# Side-chain swaps in a minibinder against a Haliscomenobacter DUF2141 protein

Target, a DUF2141 domain-containing protein from Haliscomenobacter: MNFLLIFLFPLFQTEQSGLLQVKVTNVQEHKGSIRMAVYNHEKSFPSESHSFRGGVLSLAPGIAHTLSCHNLPFGQYAIAVYQDLNNNGKMDKNGLGIPTEPYAFSNNVRVKWRSPRFGEAAFVFGQARQELVLSLKRWSEY

Starting minibinder, 91 residues: SFFEEFEYPELRELFRQMFELLEGPGLSEEQKRELERELDELLADFDREEARIERDAREDGEAARNAEARREEARQEFVRNLRELLRRFQQ

Co-folded model of the target and the binder:
């Protein structure tokens, strides 16, 4: 009995990492790509140049709208996603600095007049496999 | 770059005040709907002017050279109108 329990402990890796799956809903008609940024620090959020990890999902008929982040260390994160409708690799904005493409943050943060704070969007990632669901909306819909 | 701070500090402060009115308890629901409608009109007016500036700049070299000055004028007009809108609802 004791040797069987000893053999089970190596199967519980102490690396403390897992798979994060981000399902994105309200996607506009398979146009363009879904871009994701994962942040692990308040000071980096939501700067595009300082994300911890990124992801891109090219849209096409029959493609599931799920982005995977493999081997993500357990910890606290915030996530931003947007639909890059014209595939230019960036969030388009009008001359007032207002986003013109659909987007979402983790916890479905509804802050419009300022950047969301990391703490508002933050969640704990602590399982071997964890799923989040984010619903895209245009700025005017928040 | 999703939601970096608004590039224009005066606009950032006015939007903060606007959305505090819309999310706070100080206006009736009818007043909030009217405020939102007027804000949507200001935003639509700005978008139309910006589109006009861009179209003119594609078609005329002088317009292209003047485009940034016209964009700044459009932003300042929006700021003035937004400030007046806020004043009317902050009674």
């Amino acid at each position: 009995m004791n040797f069987l329990l000893i053999f089970l402990f190596p199967l519980f890796q102490t690396e403390q990492s897992g798979l994060l799956q981000v399902k994105v809903t309200n996607v506009q008609e398979h146009k363009g790509s879904i871009r994701m940024a994962v942040y692990n620090h308040e000071k980096s959020f939501p700067s595009e140049s300082h994300s911890f990890r990124g992801g891109v999902l090219s849209l096409a008929p029959g493609i599931a709208h799920t982005l995977s982040c493999h081997n993500l260390p357990f910890g606290q994160y915030a996530i931003a996603v947007y639909q890059d409708l014209n595939n230019n690799g960036k969030m388009d904005k009008n001359g007032l600095g207002i986003p013109t493409e659909p987007y979402a943050f983790s916890n479905n943060v509804r802050v419009k007049w300022r950047s969301p704070r990391f703490g508002e969007a933050a969640f704990v990632f602590g399982q071997a496999r964890q799923e989040l669901v984010l619903s895209l909306k245009r700025w005017s819909e928040y | 770059s999703f939601f970096e701070e608004f590039e224009y500090p005066e606009l950032r402060e006015l939007f903060r005040q606007m959305f505090e009115l819309l999310e706070g308890p100080g206006l009736s629901e009818e007043q909030k709907r009217e405020l939102e409608r007027e804000l949507d009109e200001l935003l639509a007016d700005f978008d139309r002017e910006e589109a006009r500036i861009e179209r003119d700049a594609r078609e005329d070299g002088e317009a292209a050279r003047n485009a940034e000055a016209r964009r700044e004028e459009a932003r300042q007009e929006f700021v003035r109108n937004l400030r007046e809108l806020l004043r009317r609802f902050q009674q």

The site combined a strand surface (A80, V81, Y82, Y103, F105), loops spanning M91 to P99 and W113 to P116, and the helical W139. The binder's N-terminal loop placed F2 and F3 against the strands. Its first helix met target L96, I98 and W113, while its second and third helices converged on the loop around L96. All structures and outcomes were computed, with effects judged from predicted interfaces and never confirmed by experiment.

Each mutant was made from and compared with the baseline, the best design up to that point.

## F78Y

Predicted binding was reduced by F78Y. In binder helix 3, both rings rested against target L96, and the mutant gained contacts elsewhere, including a salt bridge from binder D40 to target K112. The contacts therefore did not explain the decline, although burying a hydroxyl beside leucine may have carried a cost.

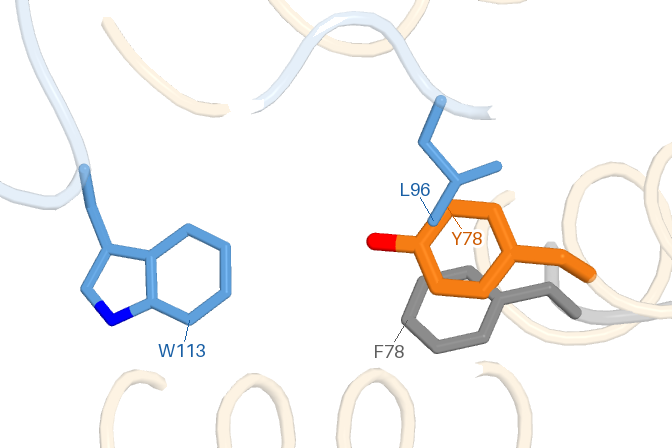
F78Y beside target L96 and W113, with the old side chain gray, the new one orange and target residues blue. Throughout, dashed lines are the polar contacts of just the one model drawn; the text follows the consensus of the predictions, so the two can differ.

## F2Y + R75H

The F2Y + R75H mutant ranked worse. Binder Y2 kept target M91 and F105 and formed a backbone hydrogen bond to K93, but left A80, V81 and Y82. Binder position 75 only grazed the target with either side chain, while F15 lost target I98. Neither swap could be blamed alone, and the start remained the baseline.

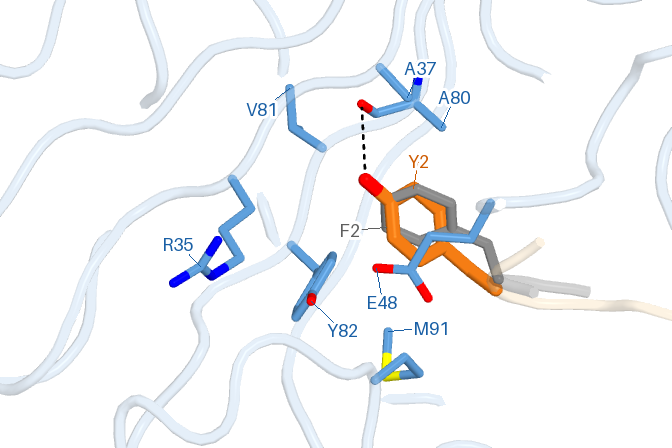
F2Y among target residues including A80, V81, Y82 and M91.

## F15V

Predicted affinity fell sharply with F15V. In binder helix 1, the phenylalanine had touched both target I98 and W113, whereas valine reached only W113. The pose shifted, and binder F3 lost target F105. Valine was probably too short to fill this hydrophobic space, and the swap was dropped.

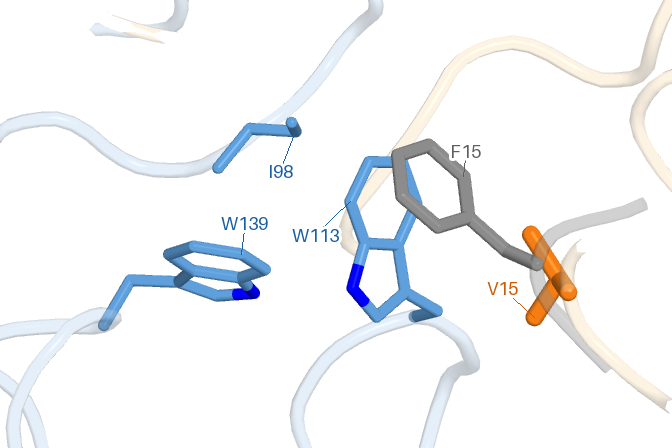
F15V with target I98, W113 and W139.

## E4N + L39F

E4N + L39F improved predicted binding and became the baseline. Binder L39, in helix 2, had made no stable target contact, but F39 lay against both W113 and W139. Position 4 stayed peripheral, while binder F3 gained target V111 and lost a backbone hydrogen bond to S115. Aromatic packing on the tryptophans was the likelier source of the gain, though this mutant did not separate the swaps.

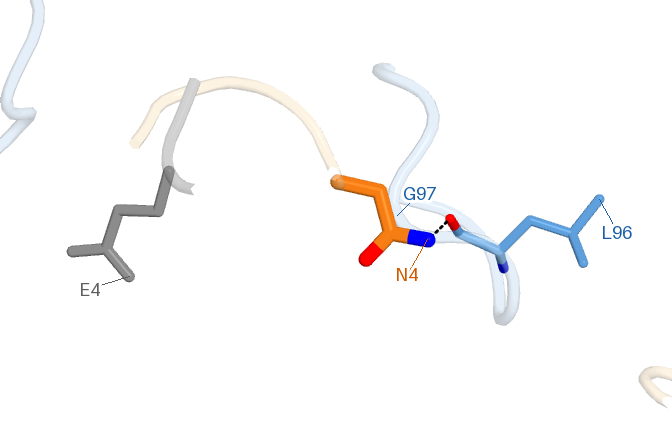
E4N near target L96 and G97, with the old binder laid onto the new pose.

## F46A + F78V

The predicted effect of F46A + F78V was strongly negative. Both binder phenylalanines had covered target L96, with F46 also touching G95. Alanine scarcely reached L96, valine made no lasting contact, and binder E50 lost its hydrogen bond to the target G95 backbone. Together, the smaller side chains probably opened the hydrophobic enclosure around L96, so both rings were retained.

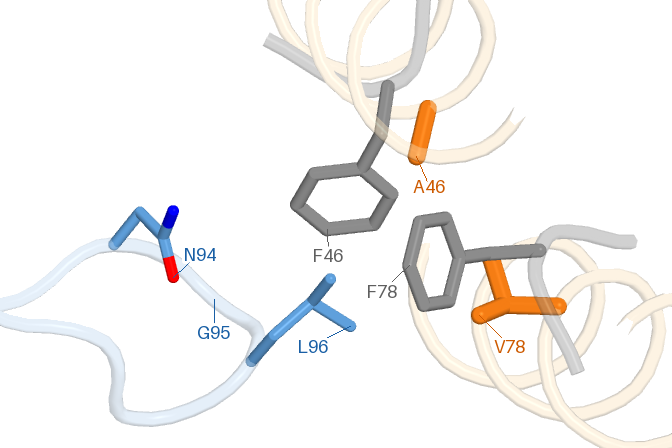
F46A + F78V around target N94, G95 and L96.

## D47L

Predicted affinity rose with D47L, which was carried forward. The aspartate in binder helix 2 had formed a hydrogen bond to target N94, and leucine packed against that same residue instead. A charged group must shed water to enter an interface, and the original bond may not have repaid that cost.

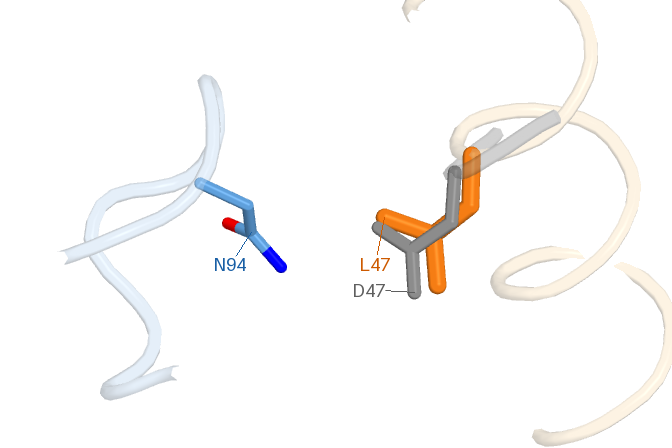
D47L beside target N94.

## F19E

F19E ranked better and joined the baseline. The phenylalanine in binder helix 1 had rested on target W113 and R114. Glutamate preserved the W113 contact and formed a salt bridge with R114, while binder E50 gained packing against target N94. The position appeared to suit a side chain offering carbon atoms to the tryptophan and a negative charge to the arginine.

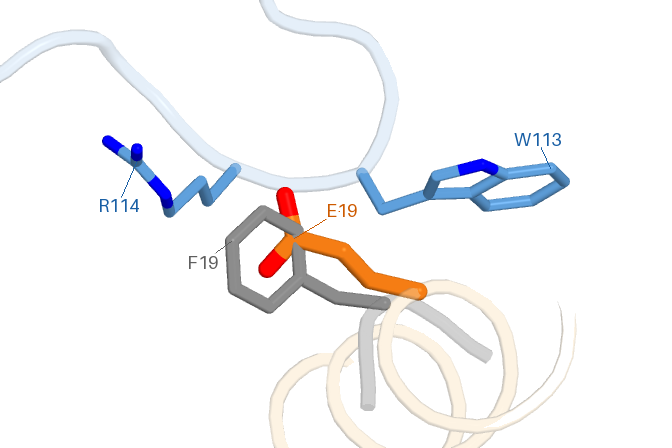
F19E with target W113 and R114.

## F2S + R75Y

Predicted binding was essentially unchanged by F2S + R75Y, and the pair was not kept. Binder S2 exchanged target E48, A80 and Y82 for P46 and a backbone hydrogen bond to K93. Binder Y75 packed against target L96, replacing the arginine's hydrogen bond to the G95 backbone. Binder F3 lost part of its packing but reached target A80, and new backbone bonds from binder S1 and F3 may have helped compensate.

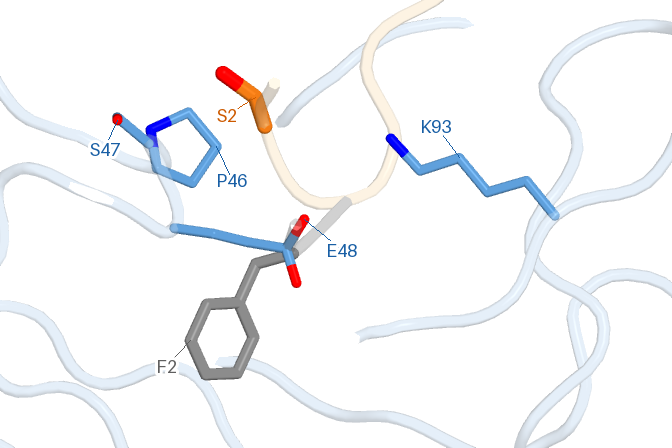
F2S near target P46, S47, E48 and K93, with the old binder laid onto the new pose.

## F15L + F39L

F15L + F39L was predicted to impair binding severely. Binder L15 lost target I98 and only brushed W113, while L39 kept W113 but lost W139. New salt bridges to target K112, R114 and R117 did not rescue the mutant. Hydrophobic character alone seemed insufficient without the reach and flat faces of the rings.

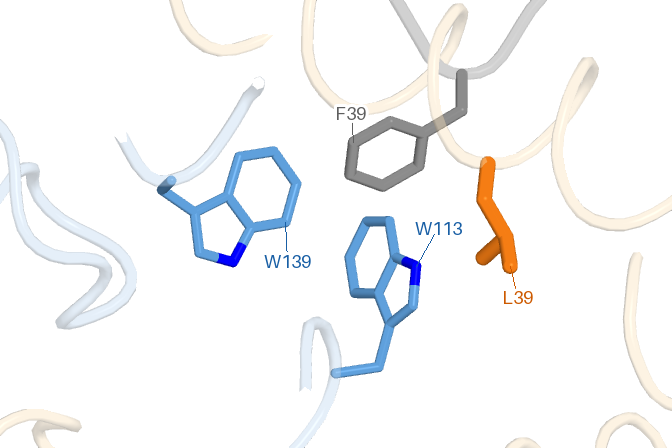
F39L beside target W113 and W139.

## F6V

The F6V mutant ranked about level with the baseline, which stayed in place. In the binder's N-terminal loop, F6 had touched target G97, whereas valine found no consistent partner. Binder F2 also lost target E48, suggesting that neither contact contributed much.

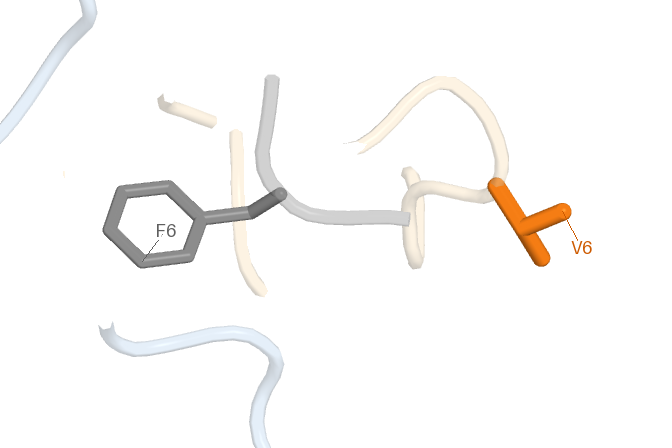
F6V with the old binder laid onto the new pose and no target residue close enough to draw.

## E5G

E5G had no appreciable predicted effect. Binder E5 had only skimmed target S115, and glycine was similarly marginal near G97 and S115. Removing a charge and allowing more backbone freedom apparently mattered little at this loop position.

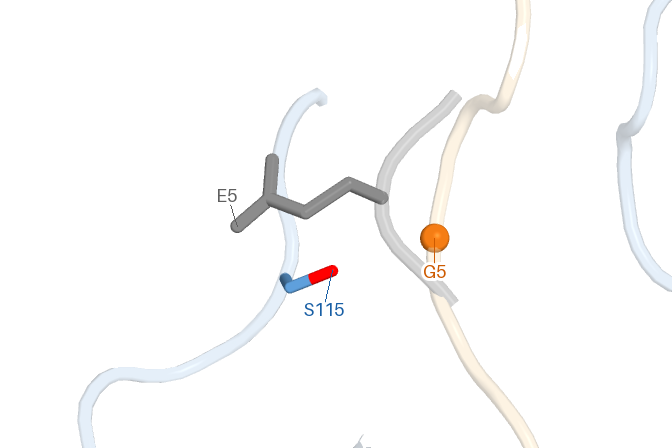
E5G near target S115.

## N4D + E5D

Predicted affinity held steady with N4D + E5D. Binder N4 had made glancing contact with target K93 and S115, and E5 with S115, while neither aspartate engaged the target consistently. The result fitted two loop positions lying at the edge of the interface.

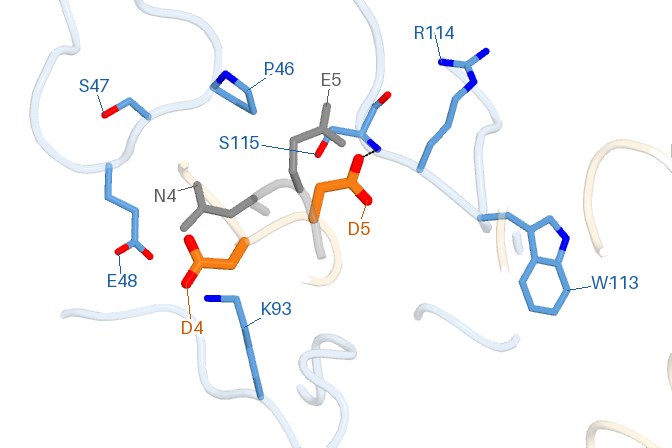
N4D + E5D with nearby target residues including K93, R114 and S115.

## F2Y + F6W

F2Y + F6W left predicted binding about the same and was not adopted. Binder Y2 retained target E48 and Y82, lost A80, and added K90 and M91. Binder W6 extended from target G97 to I98 and P99 and formed a hydrogen bond to the W113 backbone. Binder E50 lost its packing on target N94, but the contacts did not clearly explain why the wider footprint brought no gain.

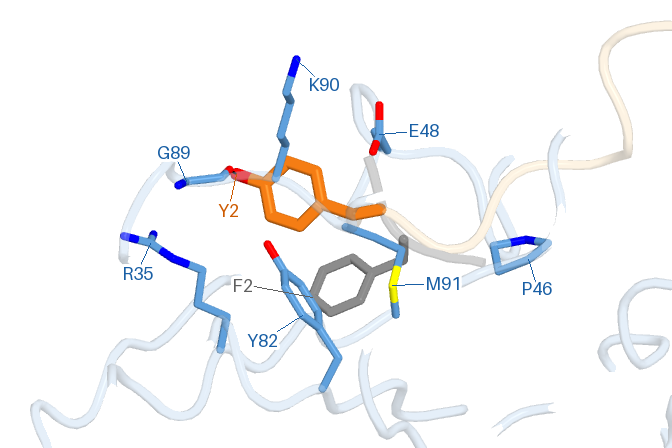
F2Y among target residues including E48, Y82, K90 and M91.

## F6M

The predicted effect of F6M was neutral. Like valine, methionine at binder position 6 gave up the contact with target G97 and established no other. This strengthened the inference that the ring was dispensable.

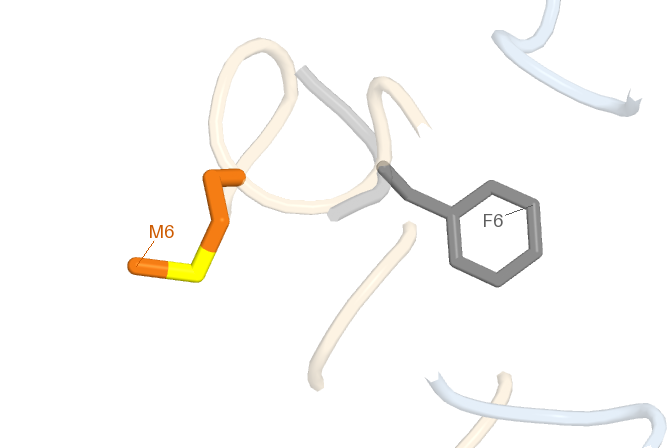
F6M with the old binder laid onto the new pose and no target residue within drawing range.

## F39A

F39A ranked far worse. Binder A39 still touched target W113 but no longer reached W139, and new salt bridges from binder E23 and D40 did not make up the difference. This single swap isolated the importance of F39, probably as a ring spanning both tryptophans.

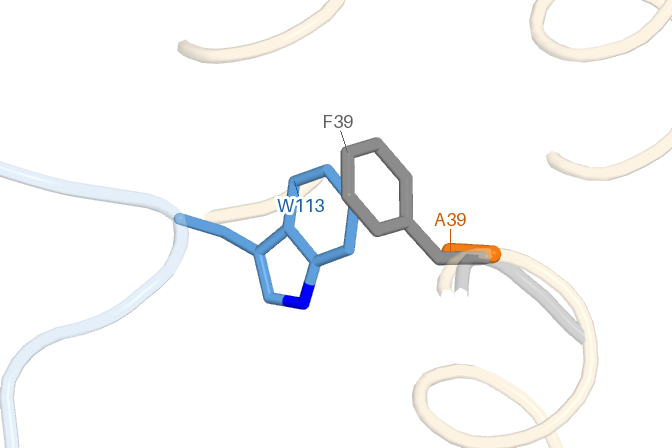
F39A beside target W113, with the old binder laid onto the new pose.

## F2Y

On its own, F2Y left predicted affinity much as it was. Binder Y2 kept target E48, A80 and Y82 and added A37, P46 and M91, without evident benefit. Tyrosine was thus tolerated, although the changed baseline meant that the earlier F2Y + R75H decline could not be firmly assigned to R75H.

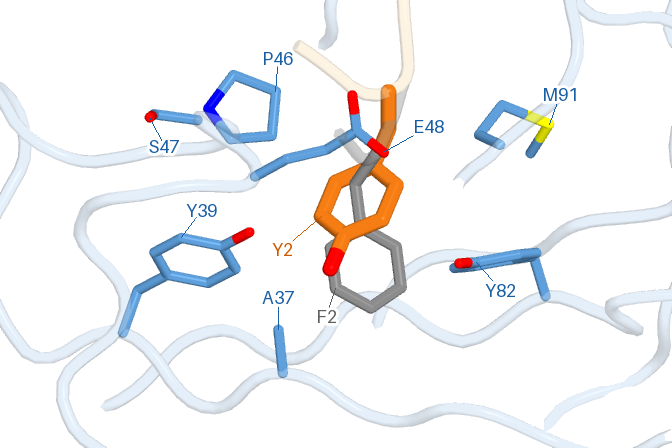
F2Y with target residues including A37, P46, E48, Y82 and M91.

## F2N + F15Q

F2N + F15Q reduced predicted binding. Binder N2 left the strand surface for target P46 and hydrogen bonds with K93 and S115. Binder Q15 touched target W113 and bonded to its backbone, but lost I98. The pose shifted, and binder F3 lost target P99, Y103 and R114. Given the F15V result, losing the ring at position 15 was a plausible cause, though the swaps were not separated.

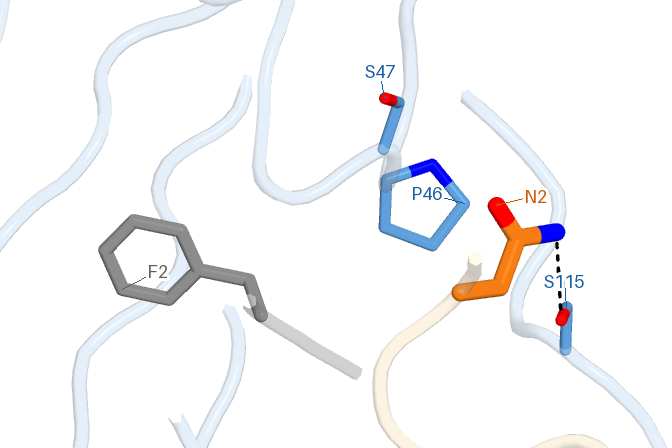
F2N near target P46, S47 and S115, with the old binder laid onto the new pose.

## L11M + E50F

The ranking hardly moved with L11M + E50F. Binder M11 preserved the leucine's contact with target L96. Binder F50 lay against target G95, giving up the glutamate's N94 contact and hydrogen bond to the G95 backbone. That packing, with a new backbone bond between binder N4 and target G97, may have balanced the losses.

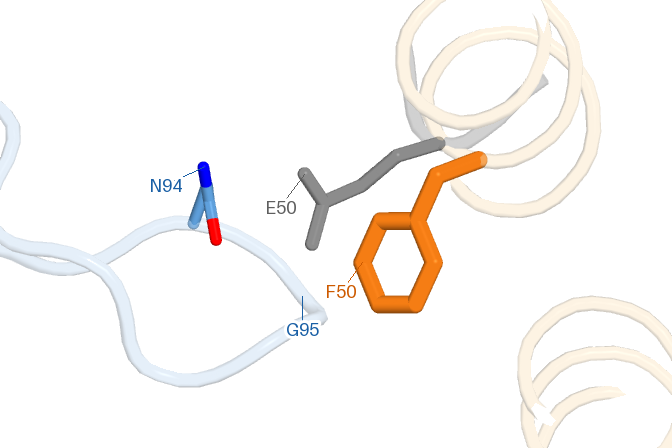
E50F beside target N94 and G95.

## F15Y + F39S

Predicted affinity dropped steeply with F15Y + F39S. Binder Y15 kept target W113 and formed a hydrogen bond to the L96 backbone, but lost I98. Binder S39 lost target W139 and scarcely met W113, from which binder E19 also withdrew. Because removing the ring at position 39 had already proved costly alone, the effect of Y15 remained unresolved.

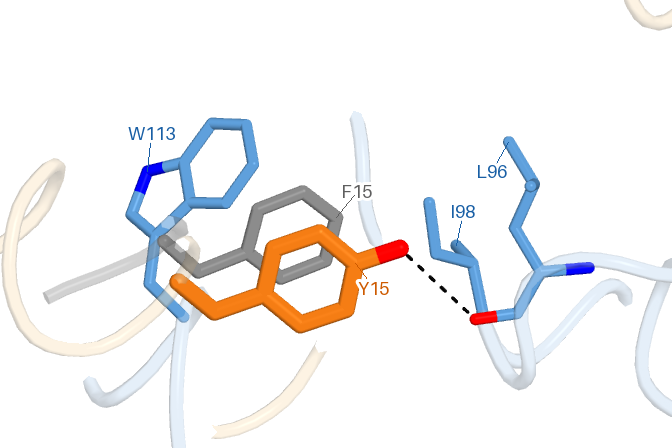
F15Y with target L96, I98 and W113.

## E4N + F19E + L39F + D47L

The best design carried E4N + F19E + L39F + D47L. It ranked far better than the start, and its interface was predicted with confidence.

Final sequence: SFFNEFEYPELRELFRQMEELLEGPGLSEEQKRELEREFDELLADFLREEARIERDAREDGEAARNAEARREEARQEFVRNLRELLRRFQQ

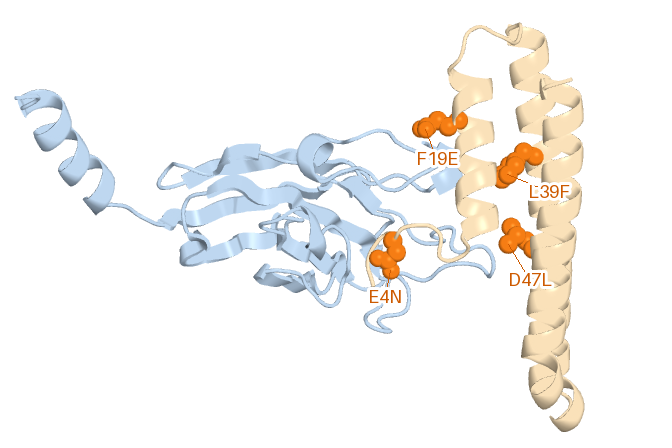
The final complex, with the target pale blue, the binder pale orange and side chains that differ from the start as orange spheres.

Above all, the predictions favored aromatic packing around target W113, with binder F15 also reaching I98 and binder F39 reaching W139. Every mutant that removed either phenylalanine ranked worse, usually by a wide margin. Target L96 formed a second hydrophobic focus, where binder F46 and F78 mattered as a pair and phenylalanine outranked tyrosine at position 78.

Around these anchors, the predictions favored glutamate at binder position 19, facing target R114, and leucine over aspartate at position 47, facing target N94. Binder F3 packed broadly across target P99, Y103, F105 and the R114 to P116 stretch, but was never swapped. Binder positions 4, 5 and 6 were permissive, and position 2 accepted tyrosine in the final background.

The changes to avoid, according to the predictions, were smaller side chains at binder positions 15 and 39 and joint shortening of 46 and 78. Added salt bridges or hydrogen bonds did not restore predicted binding once the rings against the target's tryptophans were gone.